A phenylalanine on a helix of PaREP6, a protein from the TACK group of archaea, sits at the middle of the site examined here, between a pair of asparagines and a glutamate-rich helix. The binder was a nanobody of 121 residues. All structures and changes in binding described here were computed, and none was measured.

Target sequence: MALPAWYVEREEEAREMRRREANWNFINGLPPRVRAAVVLFIETGDLRLSQRLSGLGLEEFIEVLREAGVWIP

Starting nanobody: QVQLQESGGGLEQPGGSLRLSCATSGVTSGISIIGWYRQAPGKQRELVATFVGRSTKVYADFVEGRFTISRDNAKNTVYLQMNGLRPEDTAVYYCHAQDSDPRRPGSLNYWGQGTQVTVSS

The two are predicted to dock like this:
Amino acid sequence: MALPAWYVEREEEAREMRRREANWNFINGLPPRVRAAVVLFIETGDLRLSQRLSGLGLEEFIEVLREAGVWIP
Amino acid sequence: QVQLQESGGGLEQPGGSLRLSCATSGVTSGISIIGWYRQAPGKQRELVATFVGRSTKVYADFVEGRFTISRDNAKNTVYLQMNGLRPEDTAVYYCHAQDSDPRRPGSLNYWGQGTQVTVSS
């Protein structure tokens, strides 16, 4: 089932914002599994999938996203 | 300037315990990653446990629940409680802090002098 054009455009804009706001000094120093999860979140916006990859609880993963500058509630 | 000094290493028997301490000074708001690495002879330095941000803790898989990272902000000290010690845990343990200020062109990393942990076989 195809997604509406307005939805695709909004997701592209959110991804670009996460990329722009990301603190790579912080992200590049993360333990590898957690870093990979943050990068996945930046590229997809899929919080639950990314959190599962990270091995962290939800609250902990959100704290990491905040420190990375990419958590936009 | 960040300064880190480890203590608490020593010789233990398998199954024993040690508590490592890292006295910190000069820690600024840019330090979001602070914790412990280790290096055994002939091996690369590897993560043991670290804080990421205010409260998030990350452990290496080999820790298997045996070690606990904690800190006491009033004493400016980060701890590593090591239980269930194994000969494979023999290494120099280093305190590490990373300044990740996004306005800087790159991250700054600080290391302590290391403290030796030896677990007899």

Residues are numbered sequentially along each chain, not by an antibody scheme. At the start, the binder's CDR1 lay against target F26, CDR2 reached the helix carrying E60 to E67, and CDR3 met N23 and N25.

## Round 1: P102R

Binder P102, in CDR3, packed against target N23. Compared with the starting design, P102R was predicted to produce tighter binding. The arginine kept that contact and added a hydrogen bond to the backbone of target E21, probably helped by its reach and by donor groups that proline lacks. It was carried forward.

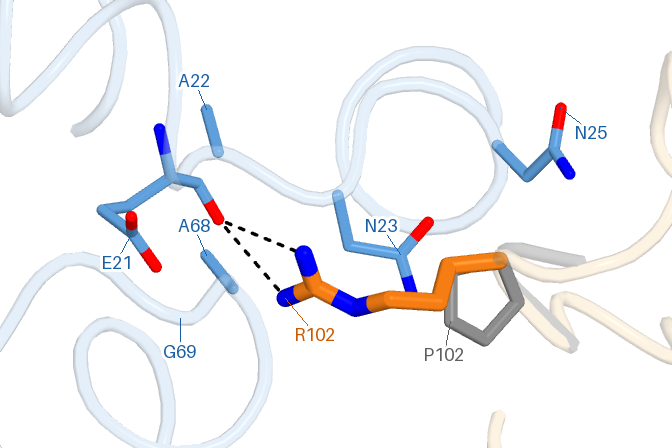
P102R near target E21 and N23, with the old side chain gray, the new one orange and target residues blue. Throughout, dashed lines are the polar contacts of just the one model drawn; a bond that most other predictions lack is treated as absent in the text.

## Round 2: I33Y and V52T

Binder I33, in CDR1, touched target F26, G29 and L30, while V52, in CDR2, touched F26, L30 and V64. With I33Y and V52T installed, the nanobody was predicted to be a far inferior binder to the best design so far. No reliable pose emerged. Either a bulky ring or a new hydroxyl could have disturbed this nonpolar patch.

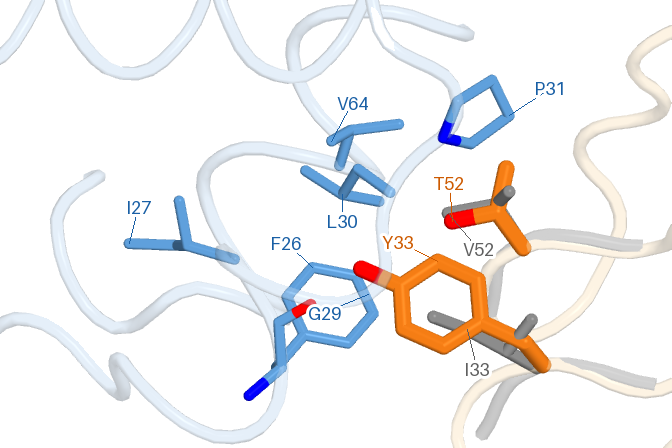
I33Y and V52T laid onto the earlier pose, near target F26, L30 and V64.

## Round 3: I33H and R54Y

I33H changed the same isoleucine, and R54Y replaced a CDR2 residue whose backbone hydrogen-bonded to target E63. Binding was expected to be far weaker than that of the best design so far. The model could not place the nanobody with confidence. A polar ring beside target F26 and the loss of positive charge near the glutamates were both plausible causes.

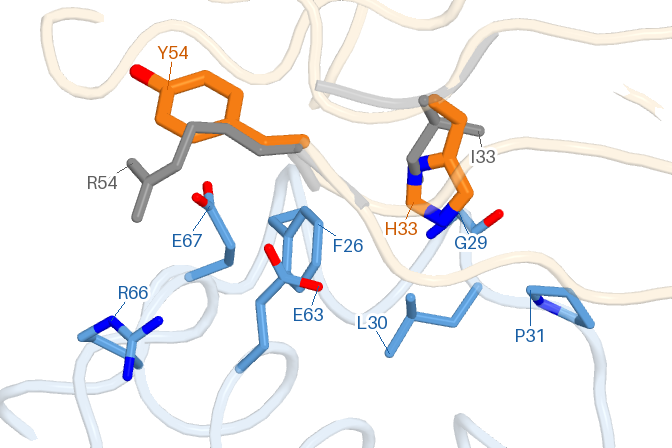
I33H and R54Y laid onto the earlier pose, near target F26, L30 and E63.

## Round 4: V52A and V58D

Binder V52 rested on target F26, L30 and V64, and its CDR2 neighbor V58 on P31 and V34. Together, V52A and V58D produced much looser predicted binding. The pose was uncertain. Alanine may have left a gap, or aspartate may have put a charge against nonpolar surface; the pairing could not distinguish these.

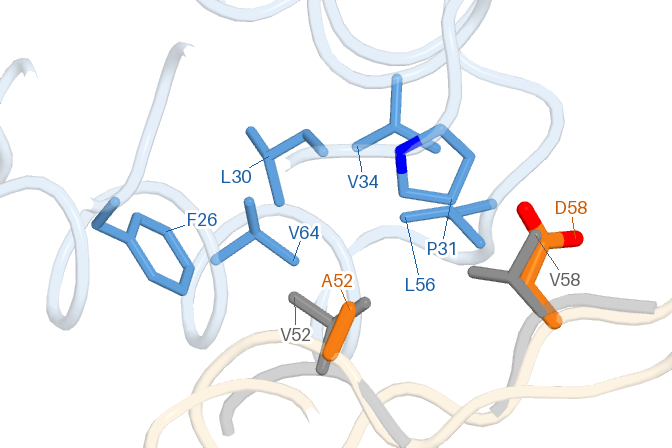
V52A and V58D laid onto the earlier pose, near target L30, P31 and V34.

## Round 5: I33V

I33V removed a single carbon from the binder side chain covering target F26, G29 and L30. With it installed, the nanobody was predicted to be a much poorer binder. No dependable pose was found. Since valine is also branched and nonpolar, the result suggested that isoleucine's extra length mattered.

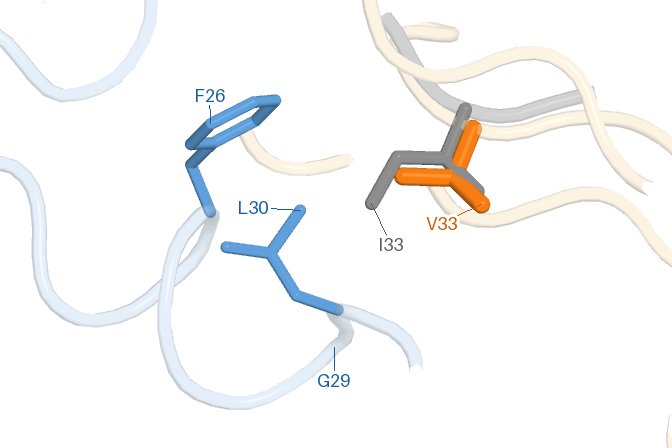
I33V beside target F26, G29 and L30.

## Round 6: S32G

Binder S32, in CDR1, packed against target F26. For the S32G variant, expected binding was weaker than that of the best design so far. Glycine only grazed the ring, and binder T56 lost its packing on target E60. Removing the side chain probably cost contact and made the loop more flexible.

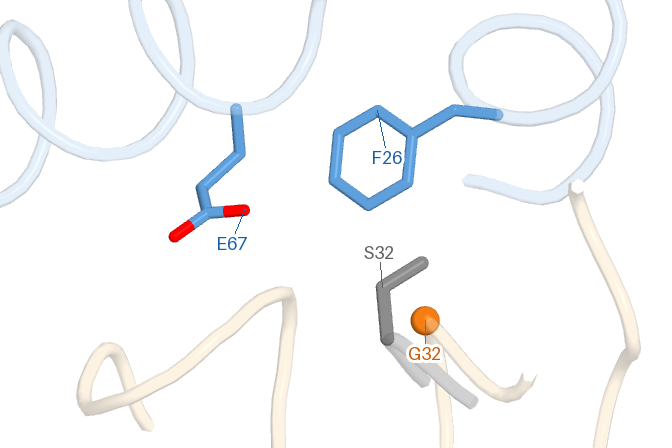
S32G beside target F26 and E67.

## Round 7: T56H

Binder T56, in CDR2, packed against target L56, E60 and V64 and hydrogen-bonded to E63 and the E60 backbone. T56H was predicted to loosen binding greatly. The complex had no trustworthy pose, possibly because the ring was too large for the space threonine had occupied.

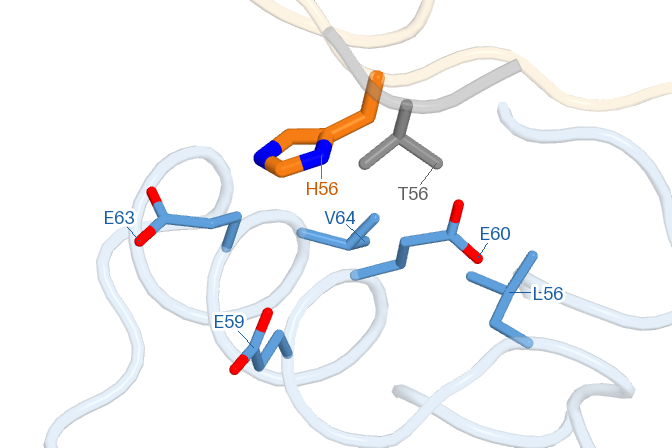
T56H among target L56, E60, E63 and V64.

## Round 8: R54E

Binder R54 met target E63 through a backbone hydrogen bond. With R54E installed, the nanobody was predicted to be far inferior. That bond survived, but the new carboxylate lay close to E63, and binder D101 lost its backbone bond to target N25. Repulsion between like charges was the likely cause.

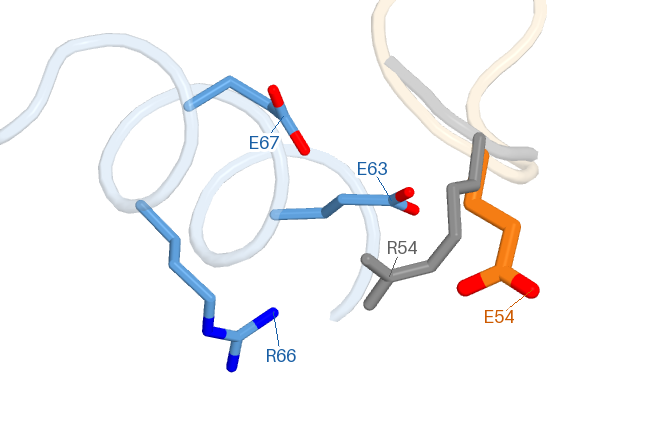
R54E near target E63, R66 and E67.

## Round 9: I33A

I33A cut the binder side chain facing target F26, G29 and L30 down to a methyl group. Binding was expected to be much weaker than that of the best design so far. The placement was unreliable, consistent with alanine being too short to fill this spot.

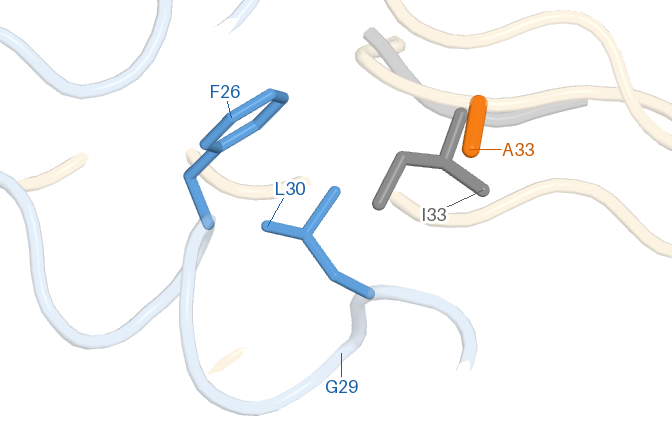
I33A beside target F26, G29 and L30.

## Round 10: R104G and G106A

In the binder's CDR3, the R104 backbone hydrogen-bonded to target N25, which G106 only brushed. R104G with G106A produced looser predicted binding. Both contacts persisted, although binder I33 lost its packing on target L30. The local contacts did not explain the decline; moving a glycine may have altered the loop's shape.

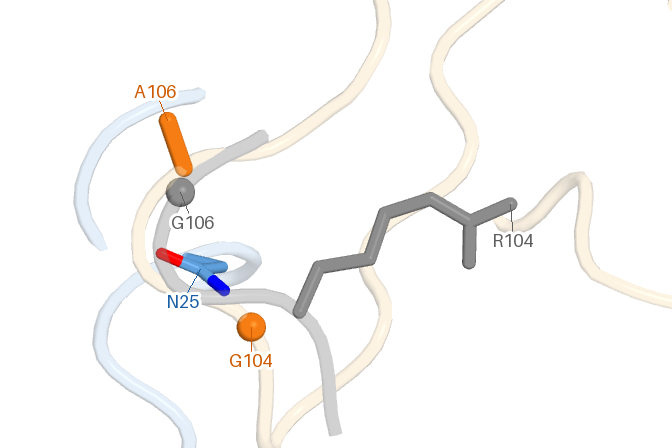
R104G and G106A near target N25.

## Round 11: S100M

Binder S100, in CDR3, packed against target N25 and F26, and its backbone hydrogen-bonded to N23. With S100M installed, the nanobody was predicted to be a far worse binder. No convincing pose remained, perhaps because methionine could not fit where serine had sat so close to the target.

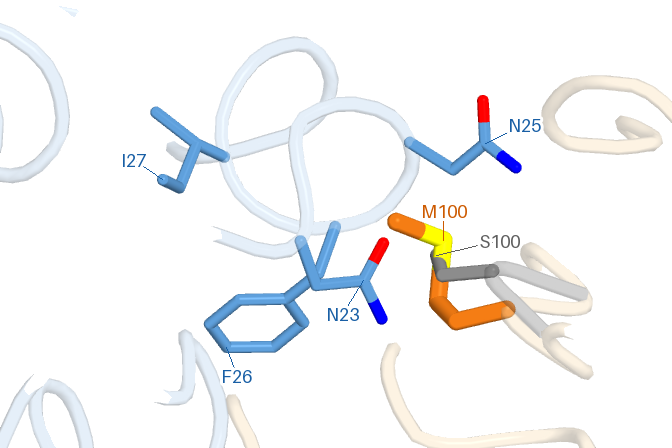
S100M laid onto the earlier pose, near target N23, N25 and F26.

## Round 12: T56L

T56L replaced the binder threonine that packed against target L56, E60 and V64 and bonded to E60 and E63. Expected binding was far weaker than that of the best design so far. The pose could not be trusted. Leucine lacks the hydroxyl, but it is also longer and branches farther out, which may have crowded the site.

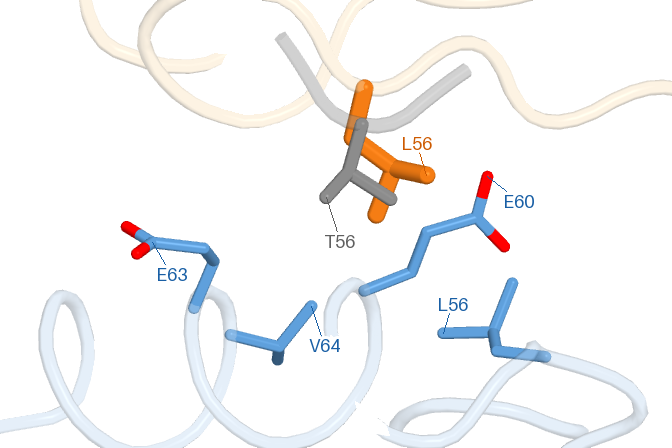
T56L among target L56, E60, E63 and V64.

## Round 13: I33T

I33T put a smaller, polar residue in place of the binder's contact with target F26, G29 and L30. It was predicted to produce much looser binding. Threonine made no lasting contact with the target. Binder Q98 gained packing on G29, but CDR2 lost contacts with E60, E63 and V64, suggesting that isoleucine had helped seat the wider interface.

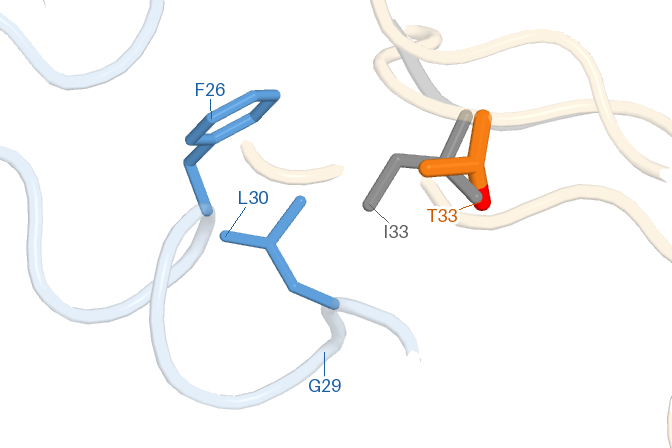
I33T beside target F26, G29 and L30.

## Round 14: G53S and S55T

In the binder's CDR2, G53 lightly touched target E63 and E67, while S55 hydrogen-bonded to E63 through backbone and side chain. With G53S and S55T installed, the nanobody was predicted to be a superior binder. S53 packed on E63, T55 only skimmed it, and binder S32 gained a hydrogen bond to E67. Binder V52 lost its packing on F26 and V64, and R54 its bond to E63. The loop seemed to have resettled, though these mixed changes did not clearly explain the gain. Both substitutions were carried forward, with neither credited alone.

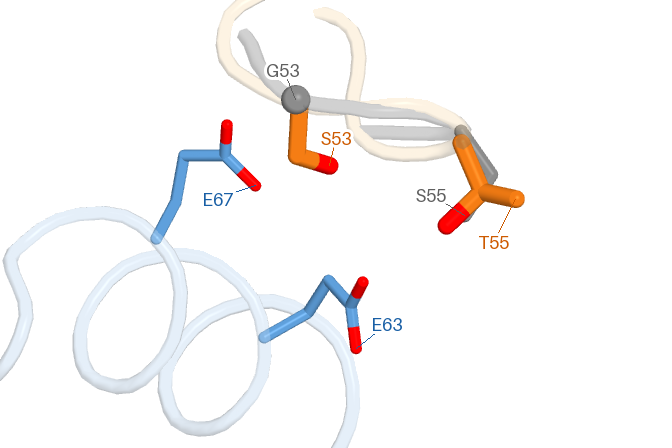
G53S and S55T near target E63 and E67.

## Round 15: S100Q and R104Y

Binder S100 lay against target N23, N25 and F26, and the R104 backbone bonded to N25. For the variant with S100Q and R104Y, binding was expected to be far weaker than that of the best design so far. It had no reliable pose. Crowding at position 100 would match the methionine result, but the tyrosine could also have contributed.

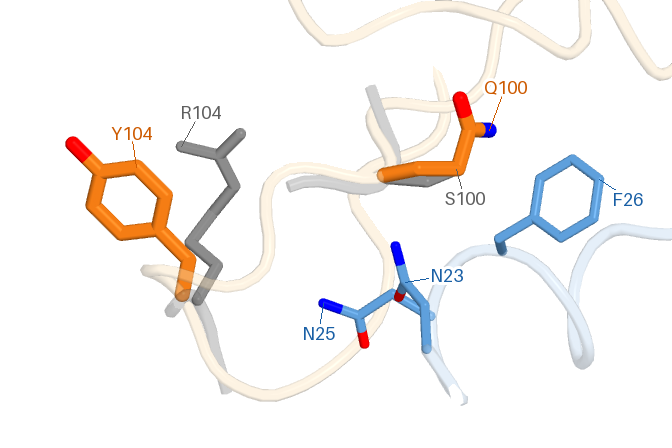
S100Q and R104Y laid onto the earlier pose, near target N23, N25 and F26.

## Round 16: T56V

In the best design so far, binder T56 still packed against target L56, E60 and V64, but its earlier hydrogen bonds were no longer evident. T56V was predicted to produce tighter binding. Valine kept that packing and added contact with E63. It has nearly threonine's shape, so it probably improved the nonpolar fit without the bulk of histidine or leucine, though those were tried before CDR2 changed. It was carried forward.

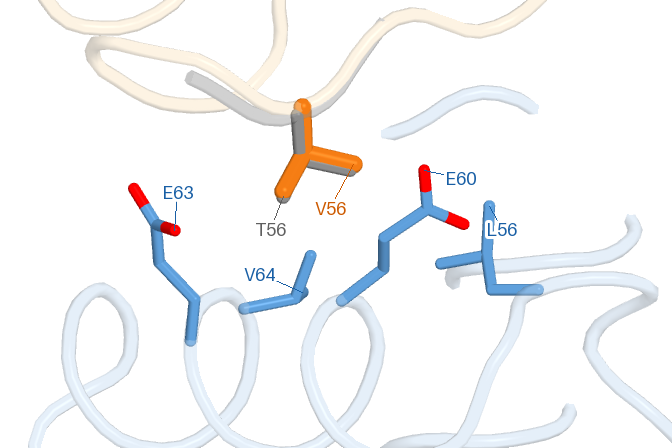
T56V among target L56, E60, E63 and V64.

## What the predictions favor

The best design overall combined G53S, S55T, T56V and P102R. Its predicted binding was far better than the starting design's, with a confidently modelled interface in which both S53 and T55 hydrogen-bonded to target E63.

Final nanobody: QVQLQESGGGLEQPGGSLRLSCATSGVTSGISIIGWYRQAPGKQRELVATFVSRTVKVYADFVEGRFTISRDNAKNTVYLQMNGLRPEDTAVYYCHAQDSDRRRPGSLNYWGQGTQVTVSS

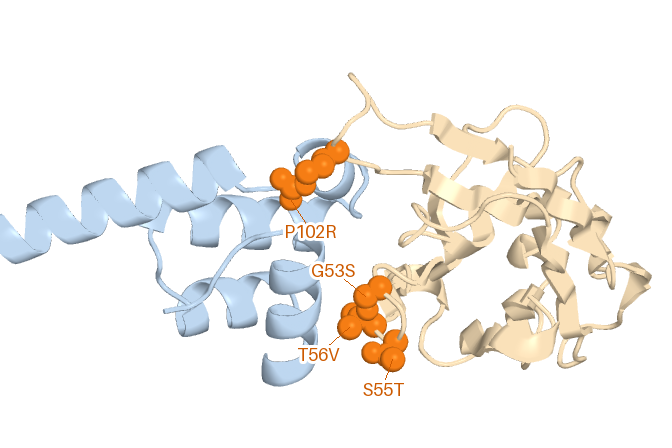
The final complex, with the target pale blue, the binder pale orange and the changed side chains as orange spheres.

At the center, the predictions favored isoleucine at binder position 33, covering target F26, G29 and L30; valine, alanine and threonine each fared far worse. Serine was preferred to glycine at 32. Binder L47, V52 and V58 supplied nonpolar contact around target L30 and P31, though none was changed alone.

Along the acidic helix, the predictions favored small hydroxyl-bearing residues at binder 53 and 55, tested as a pair, and compact valine at 56. In CDR3, they favored a small serine at 100 and arginine at 102 reaching target E21, with the loop's backbone bonded to N23 and N25. They argued against shortening the side chain at 33, adding bulk at 56 or 100, and placing a negative charge at 54 beside target E63.